How do you grip a surface that is part grease, part charge and part floppy backbone? That was the problem posed by the bacterial molybdopterin synthase sulfur carrier subunit, where hydrophobic side chains lay beside lysines and aspartates, and the chain ended in glycines with no side chains to hold. Every structure and every shift in binding here was computed, and none was checked by experiment.

The target sequence was: MGINILYFGMLAEISGQANEIWTINDGLSVGDLKKLILEKYPAMGEKKFKVAVNQQIADDQTFVSTQSEVALLPPFAGG

The starting antibody Fv, numbered sequentially along each chain, was: VH: DVQLQESGPGLVKPSQSLSLTCTVTGYSDTINTYYNWIRQFPGNKLEWMGYIFYSGITNYNPSLKSRISITRDTSKNQFFLQLNSVTTEDTATYYCAIYTETDSYWGQGTLVTVSA VL: DIVLTQSPTIMSVSPGEKVTLTCSASSSDPDSDFYWYQQKPGSSPKVWIYSTSNLASGVPARFSGSGSGTSYSLTISSMEAEDAASYFCLQDAELDITFGGGTKLELK

A model of the two together, with the target as the first chain:
């Protein structure tokens, strides 16, 4: 039905949920998805989070398909 | 307090596999944690080798990707490094480290020498 | 792919002097995150500065970090004996995590 977005750590606190399902067009990049996420949750823009697609860390150029699992991971090292 | 301890053989022959264990104590909240291996060569150069995230997501240094594996045993609060097909260039001090949401913790390091 | 260059390799500084350590990246990515690590002889590295400018817990206020793009620095406003150590920068660029070669800071 769509992309399942999983939120970990403080990212889940910002979104208010552990996951949500988004309906998106095919051919959306991780970079594009990040922009959409930050439009919905501007407070996440204060953090350097990582993105994984189907259990693999992804860069902005990675494409996301319908039925993908996308995970947002907290910053690598914290303070 | 949180402590990490590397363990494993200090001497490995070329072409064999290097296997190390990191045992974590004093840390019970394992969610949202990155479990890392880092090595330091003679001459002090540091290399990040890879991590496994709490959920099982891995990320490996591209230069090592064909021969590295990082895994966890959550029941024992341990995580592991396996590096296959070692050469003398893999001689280094190996550190395990965890990065939590608020802090980072490193082991003391263990020297692994690769020699015939 | 990404190379972090730290110069000089060794820096000798008198007590009370201002110290600036630099780290240059071969390329920049707006999603990259930068760190500084301190390592004393016989000890493991410690995160000293995270996300470019934030001091890790317990780091003295005389330390600061700054930078953007491909150019980053760690500054000590007044050198103390306990600051003598090796300092490494690190870039976390999504898929690549890379350390710089380090600068050994010595007390003159």

VH covered the target's F8, I57, L73 and F76, while VL formed salt bridges to its K34 and K50. Each round was compared with the best design so far, the template.

Round one swapped VH Y to V at position 99 and VL Y to I at position 50. The modelled complex was about as stable as before. Valine still touched the target's F76 and A77, and isoleucine lay against G78 and G79 without the tyrosine's hydrogen bond. Neither ring seemed essential, and the template stayed.

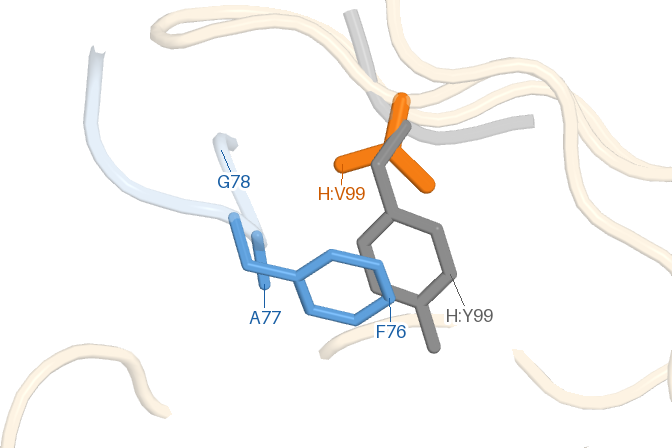
VH Y to V at position 99 beside the target's F76, A77 and G78, with the old side chain gray, the new one orange and target residues blue. Each close-up shows one of several predicted models, with close polar atoms joined by dashes; the text goes by what most predictions agree on, which may be fewer bonds.

Round two changed VH Y to V at position 34, Y to P at 51 and F to W at 53, plus VL L to W at 95. Predicted binding was far weaker. Both tyrosines had reached the target's K50 and F76, but their replacements reached only F76. VH W53 traded F8 for I57, and VL W95 lost I57 and A58. Thinner hydrophobic cover was a plausible cause, though no single swap could be blamed.

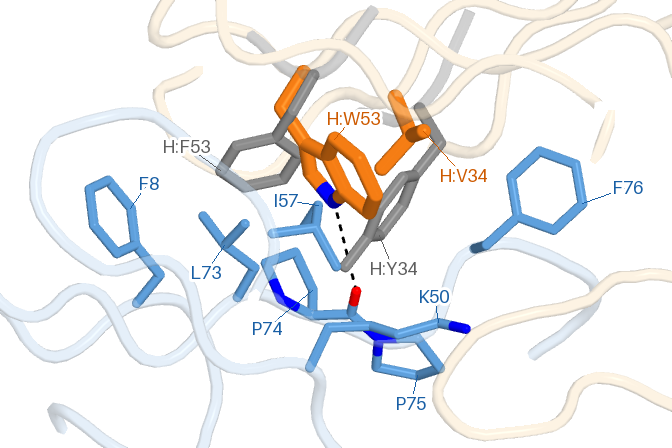
VH F to W at 53 and Y to V at 34, with the target's F8, K50, L73 and F76.

Round three tried VH S to T at position 55 and T to Y at 102. The calculation made this probably a better binder. In CDR-H2, threonine's extra methyl group suited the target's F8, which serine had only grazed, and neighboring Y54 joined it. VH Y102 kept the main-chain hydrogen bond to G79. Better burial of F8 may have helped, although VH N32 let go of it. Both swaps entered the template.

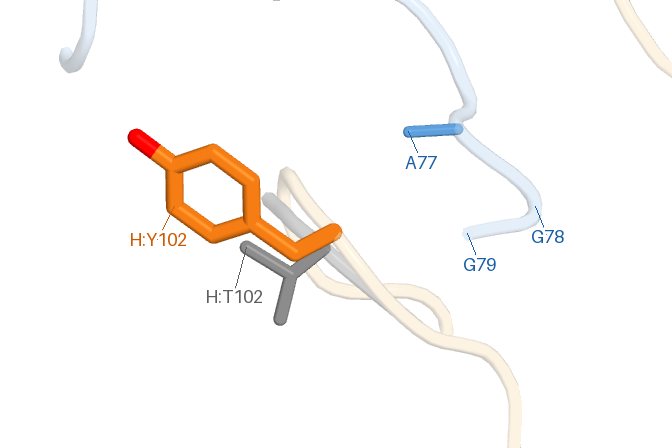
VH T to Y at 102, with the target's A77, G78 and G79.

Round four made VH swaps of Y to M at position 34, F to L at 53, N to R at 59 and E to Y at 101. The predicted effect on binding was strongly negative. The old rings had covered the target's L73 and P74, N59 had touched I57, and E101 had hydrogen-bonded to the M10 backbone. The new complex could not be placed reliably, so its contacts offered no explanation.

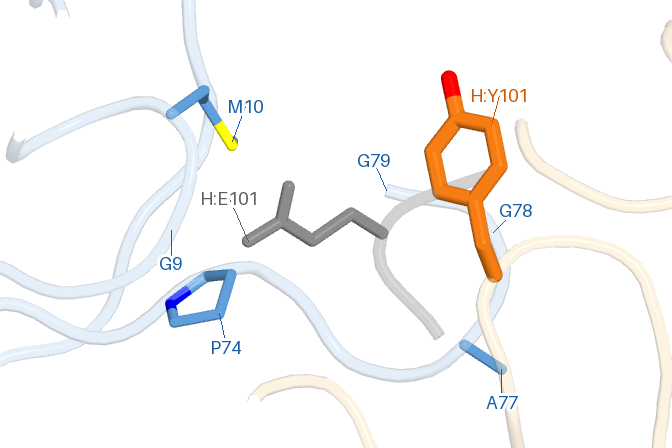
VH E to Y at 101, with the target's G9, M10 and P74.

Round five swapped VH T to I at position 58 and T to N at 100. Computed stability hardly moved. Both threonines had been peripheral. Now I58 made main-chain hydrogen bonds with the target's Q55 and I57, and N100 with A77, while VL Y35 lost its bond to F76. The new bonds brought no evident net gain, and neither swap was kept.

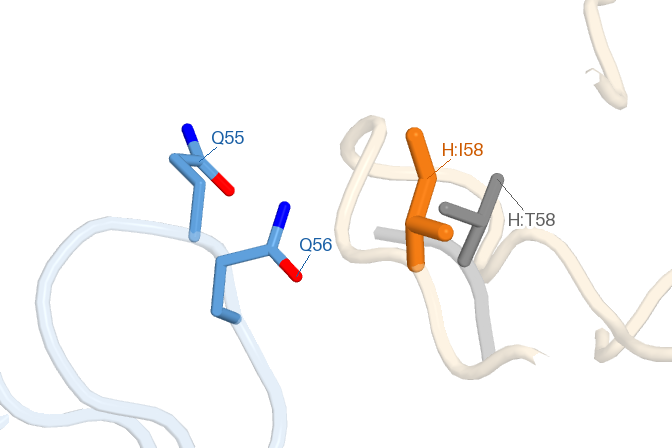
VH T to I at 58, with the target's Q55 and Q56.

Round six changed VL S to A at position 57 and I to L at 97. Binding was expected to be much the same. Position 57 still only skimmed the target's tail, and leucine met F76 as its isomer had, so the template stood.

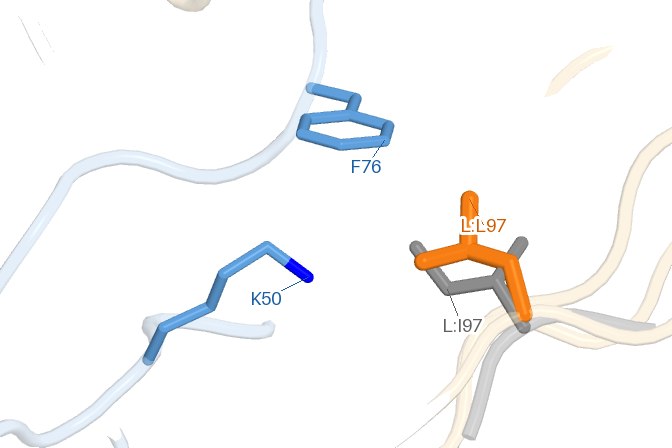
VL I to L at 97, with the target's K50 and F76.

Round seven tried VH Y to F at position 34 and D to N at 103. In the model, this was probably a neutral change. Without a hydroxyl, F34 lost the hydrogen bond to the target's P74 and the contact with K50, but still covered L73 and F76. Position 103 remained marginal. The ring apparently mattered more than its hydroxyl. The template was unchanged.

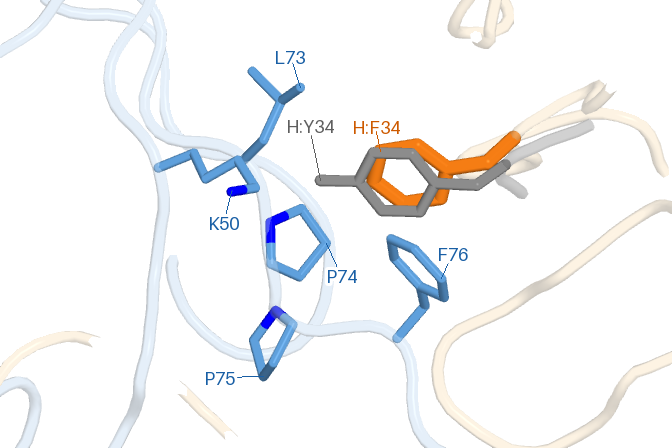
VH Y to F at 34, with the target's K50, L73, P74 and F76.

Round eight swapped VL D to V at position 31 and Y to P at 35. The predicted effect was roughly neutral. Valine gave up a salt bridge to the target's K34 but also removed a negative charge near D60, and the two effects may have cancelled. Proline touched G78 instead of bonding to F76. Neither went forward.

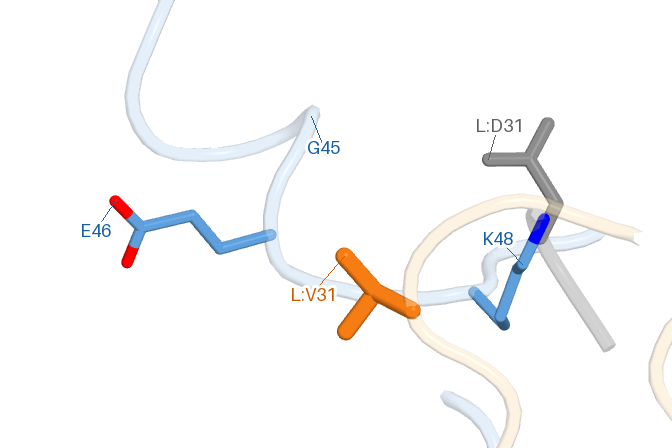
VL D to V at 31, with the old binder laid onto the new pose and the target's G45, E46 and K48.

Round nine changed VH Y to H at position 51 and S to K at 104. The pair was predicted to destabilize the complex. The smaller histidine kept the target's F76 but lost K50, and VH Y34 slipped off K50 and L73. VH K104 gained a hydrogen bond to the A77 backbone, perhaps too little to offset the looser packing.

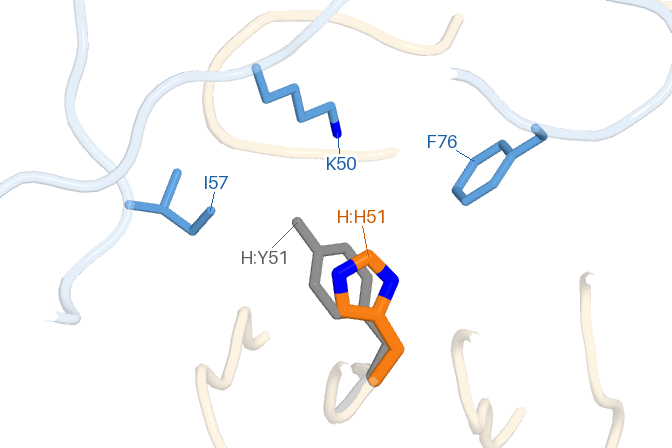
VH Y to H at 51, with the target's K50, I57 and F76.

Round ten combined VH T to I at position 58 with VL S to A at 32, E to Q at 94 and L to T at 95. Computed binding was stronger. VL E94 had paired with the target's K34 while sitting close to D60; neutral glutamine shed both interactions and rested against K50. VL T95 retained leucine's contacts with I57, A58 and D59, A32 remained peripheral, and VH I58 again bonded to the Q55 and I57 backbone. Relief of repulsion may have helped, but no swap was tested alone. All four entered the template.

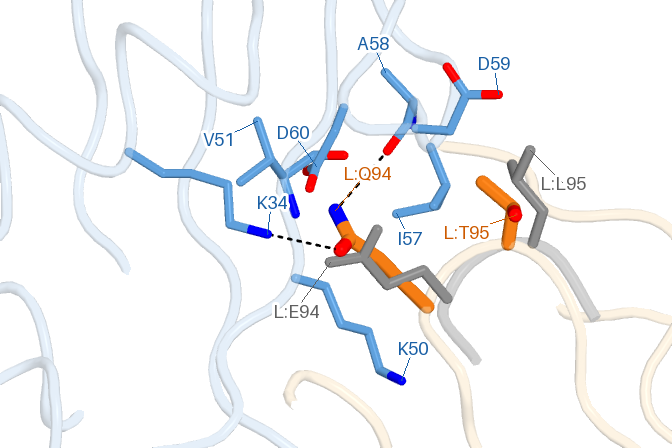
VL E to Q at 94 and L to T at 95, with the target's K34, K50, I57, D59 and D60.

Round eleven tried VH G to A at position 56 and I to Y at 57. This was probably a worse binder, by prediction. Tyrosine reached the target's F8 and A71 but abandoned Q56 and I57, while alanine, like glycine, only brushed Q55. A compact branched side chain may have fitted this patch better than a long ring, or the loop may have needed glycine's flexibility.

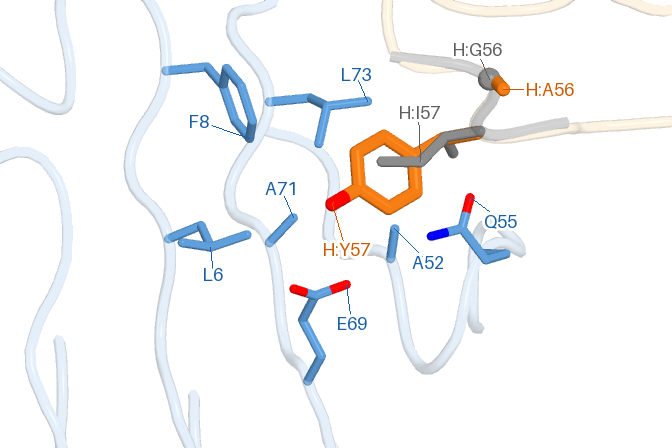
VH I to Y at 57 and G to A at 56, with the target's F8, A52, Q55, A71 and L73.

Round twelve swapped VH Y to E at position 99 and T to N at 100. The modelled effect was about neutral. Even glutamate maintained contact with the target's F76, and asparagine preserved the main-chain bond to A77. The template held.

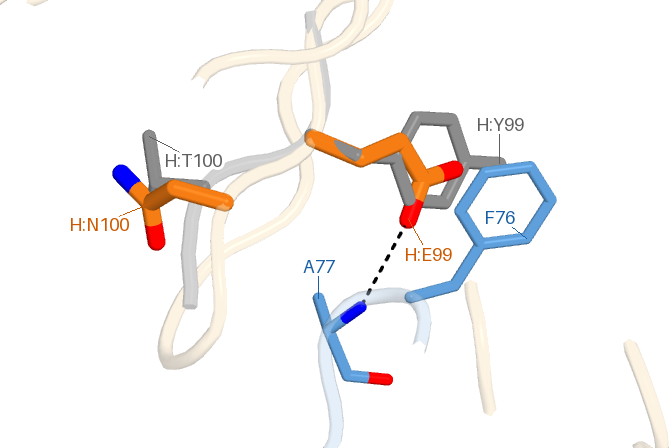
VH Y to E at 99 and T to N at 100, with the target's F76 and A77.

Round thirteen changed VH T to V at position 100 and E to I at 101. The computed complex was less stable. Valine lost the main-chain bond to the target's A77. Isoleucine left G9 and P74 and could not replace glutamate's hydrogen bond to M10. This stretch of CDR-H3 seemed to need polar residues to hold it against the target's backbone.

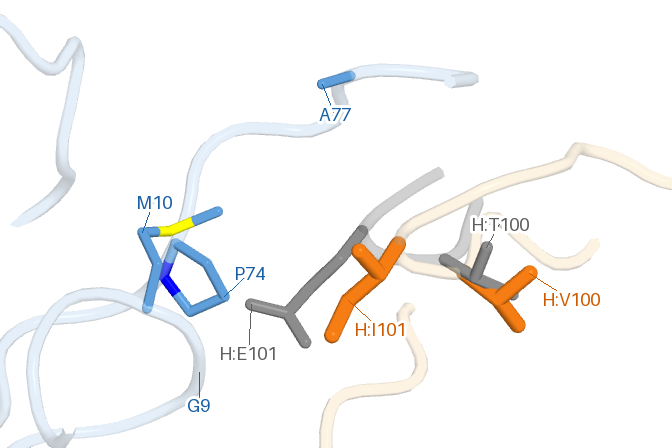
VH T to V at 100 and E to I at 101, with the target's G9, M10, P74 and A77.

Round fourteen tried VH N to M at position 36, with VL P to E at 30, D to Q at 31 and I to V at 97. Predicted binding stayed about level. Methionine gained contact with the target's F76, and valine kept it. VL E30 preserved the backbone bond to K48, and Q31 turned the K34 salt bridge into a hydrogen bond while removing the charge near D60. These looked like even trades, and none was kept.

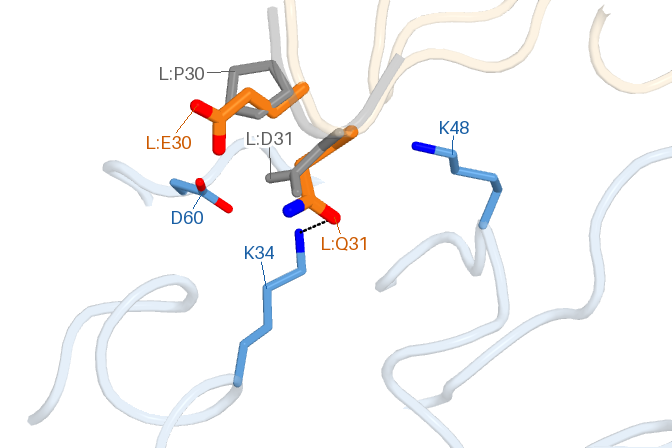
VL P to E at 30 and D to Q at 31, with the target's K34, K48 and D60.

Round fifteen swapped VH Y to W at position 34, N to L at 59 and Y to I at 99, plus VL T to W at 95. The model made this probably a much worse binder. VH W34 lost the target's K50 and L73 and the bond to P74, and VH Y51 came off K50 and I57. The other new residues kept their predecessors' contacts, with VH L59 adding K50. Bulky tryptophans may have disturbed the fit.

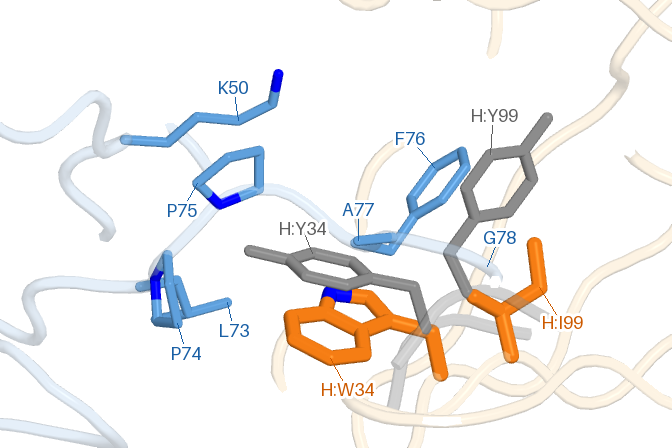
VH Y to W at 34 and Y to I at 99, with the target's K50, L73, P74 and F76.

The best design was therefore the round ten template, which also carried round three's swaps and was predicted to bind far better than the start: VH: DVQLQESGPGLVKPSQSLSLTCTVTGYSDTINTYYNWIRQFPGNKLEWMGYIFYTGIINYNPSLKSRISITRDTSKNQFFLQLNSVTTEDTATYYCAIYTEYDSYWGQGTLVTVSA VL: DIVLTQSPTIMSVSPGEKVTLTCSASSSDPDADFYWYQQKPGSSPKVWIYSTSNLASGVPARFSGSGSGTSYSLTISSMEAEDAASYFCLQDAQTDITFGGGTKLELK

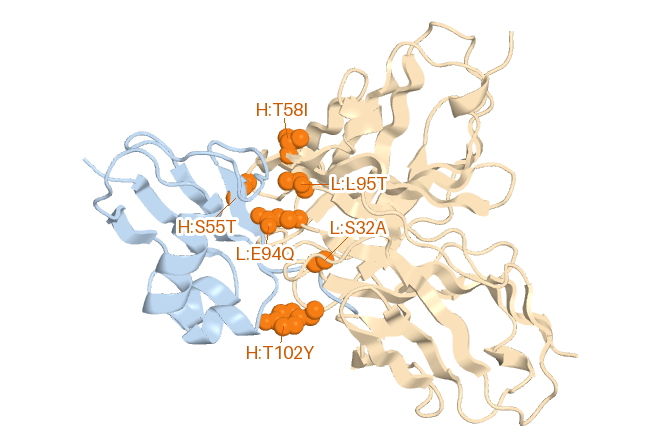
The final complex, with the target pale blue, the binder pale orange and side chains that differ from the start as orange spheres.

So what did this target want? The predictions favored aromatic cover over its L73 and F76, with tyrosine or phenylalanine at VH 34, tyrosine at 51 and phenylalanine at 53. They favored threonine at VH 55 against F8, isoleucine at VH 57 beside the target's I57, and polar residues at VH 100 and 101 bonding to its backbone. Near the target's D59 and D60, they favored neutral, modest side chains at VL 94 and 95, while VL D92, never varied, paired with K50. VH 99 and VL 31 and 97 were forgiving. The things to avoid, though seen only in combined swaps, were shrinking the central rings, putting tryptophan at VH 34 or VL 95, and making the polar stretch of CDR-H3 greasy.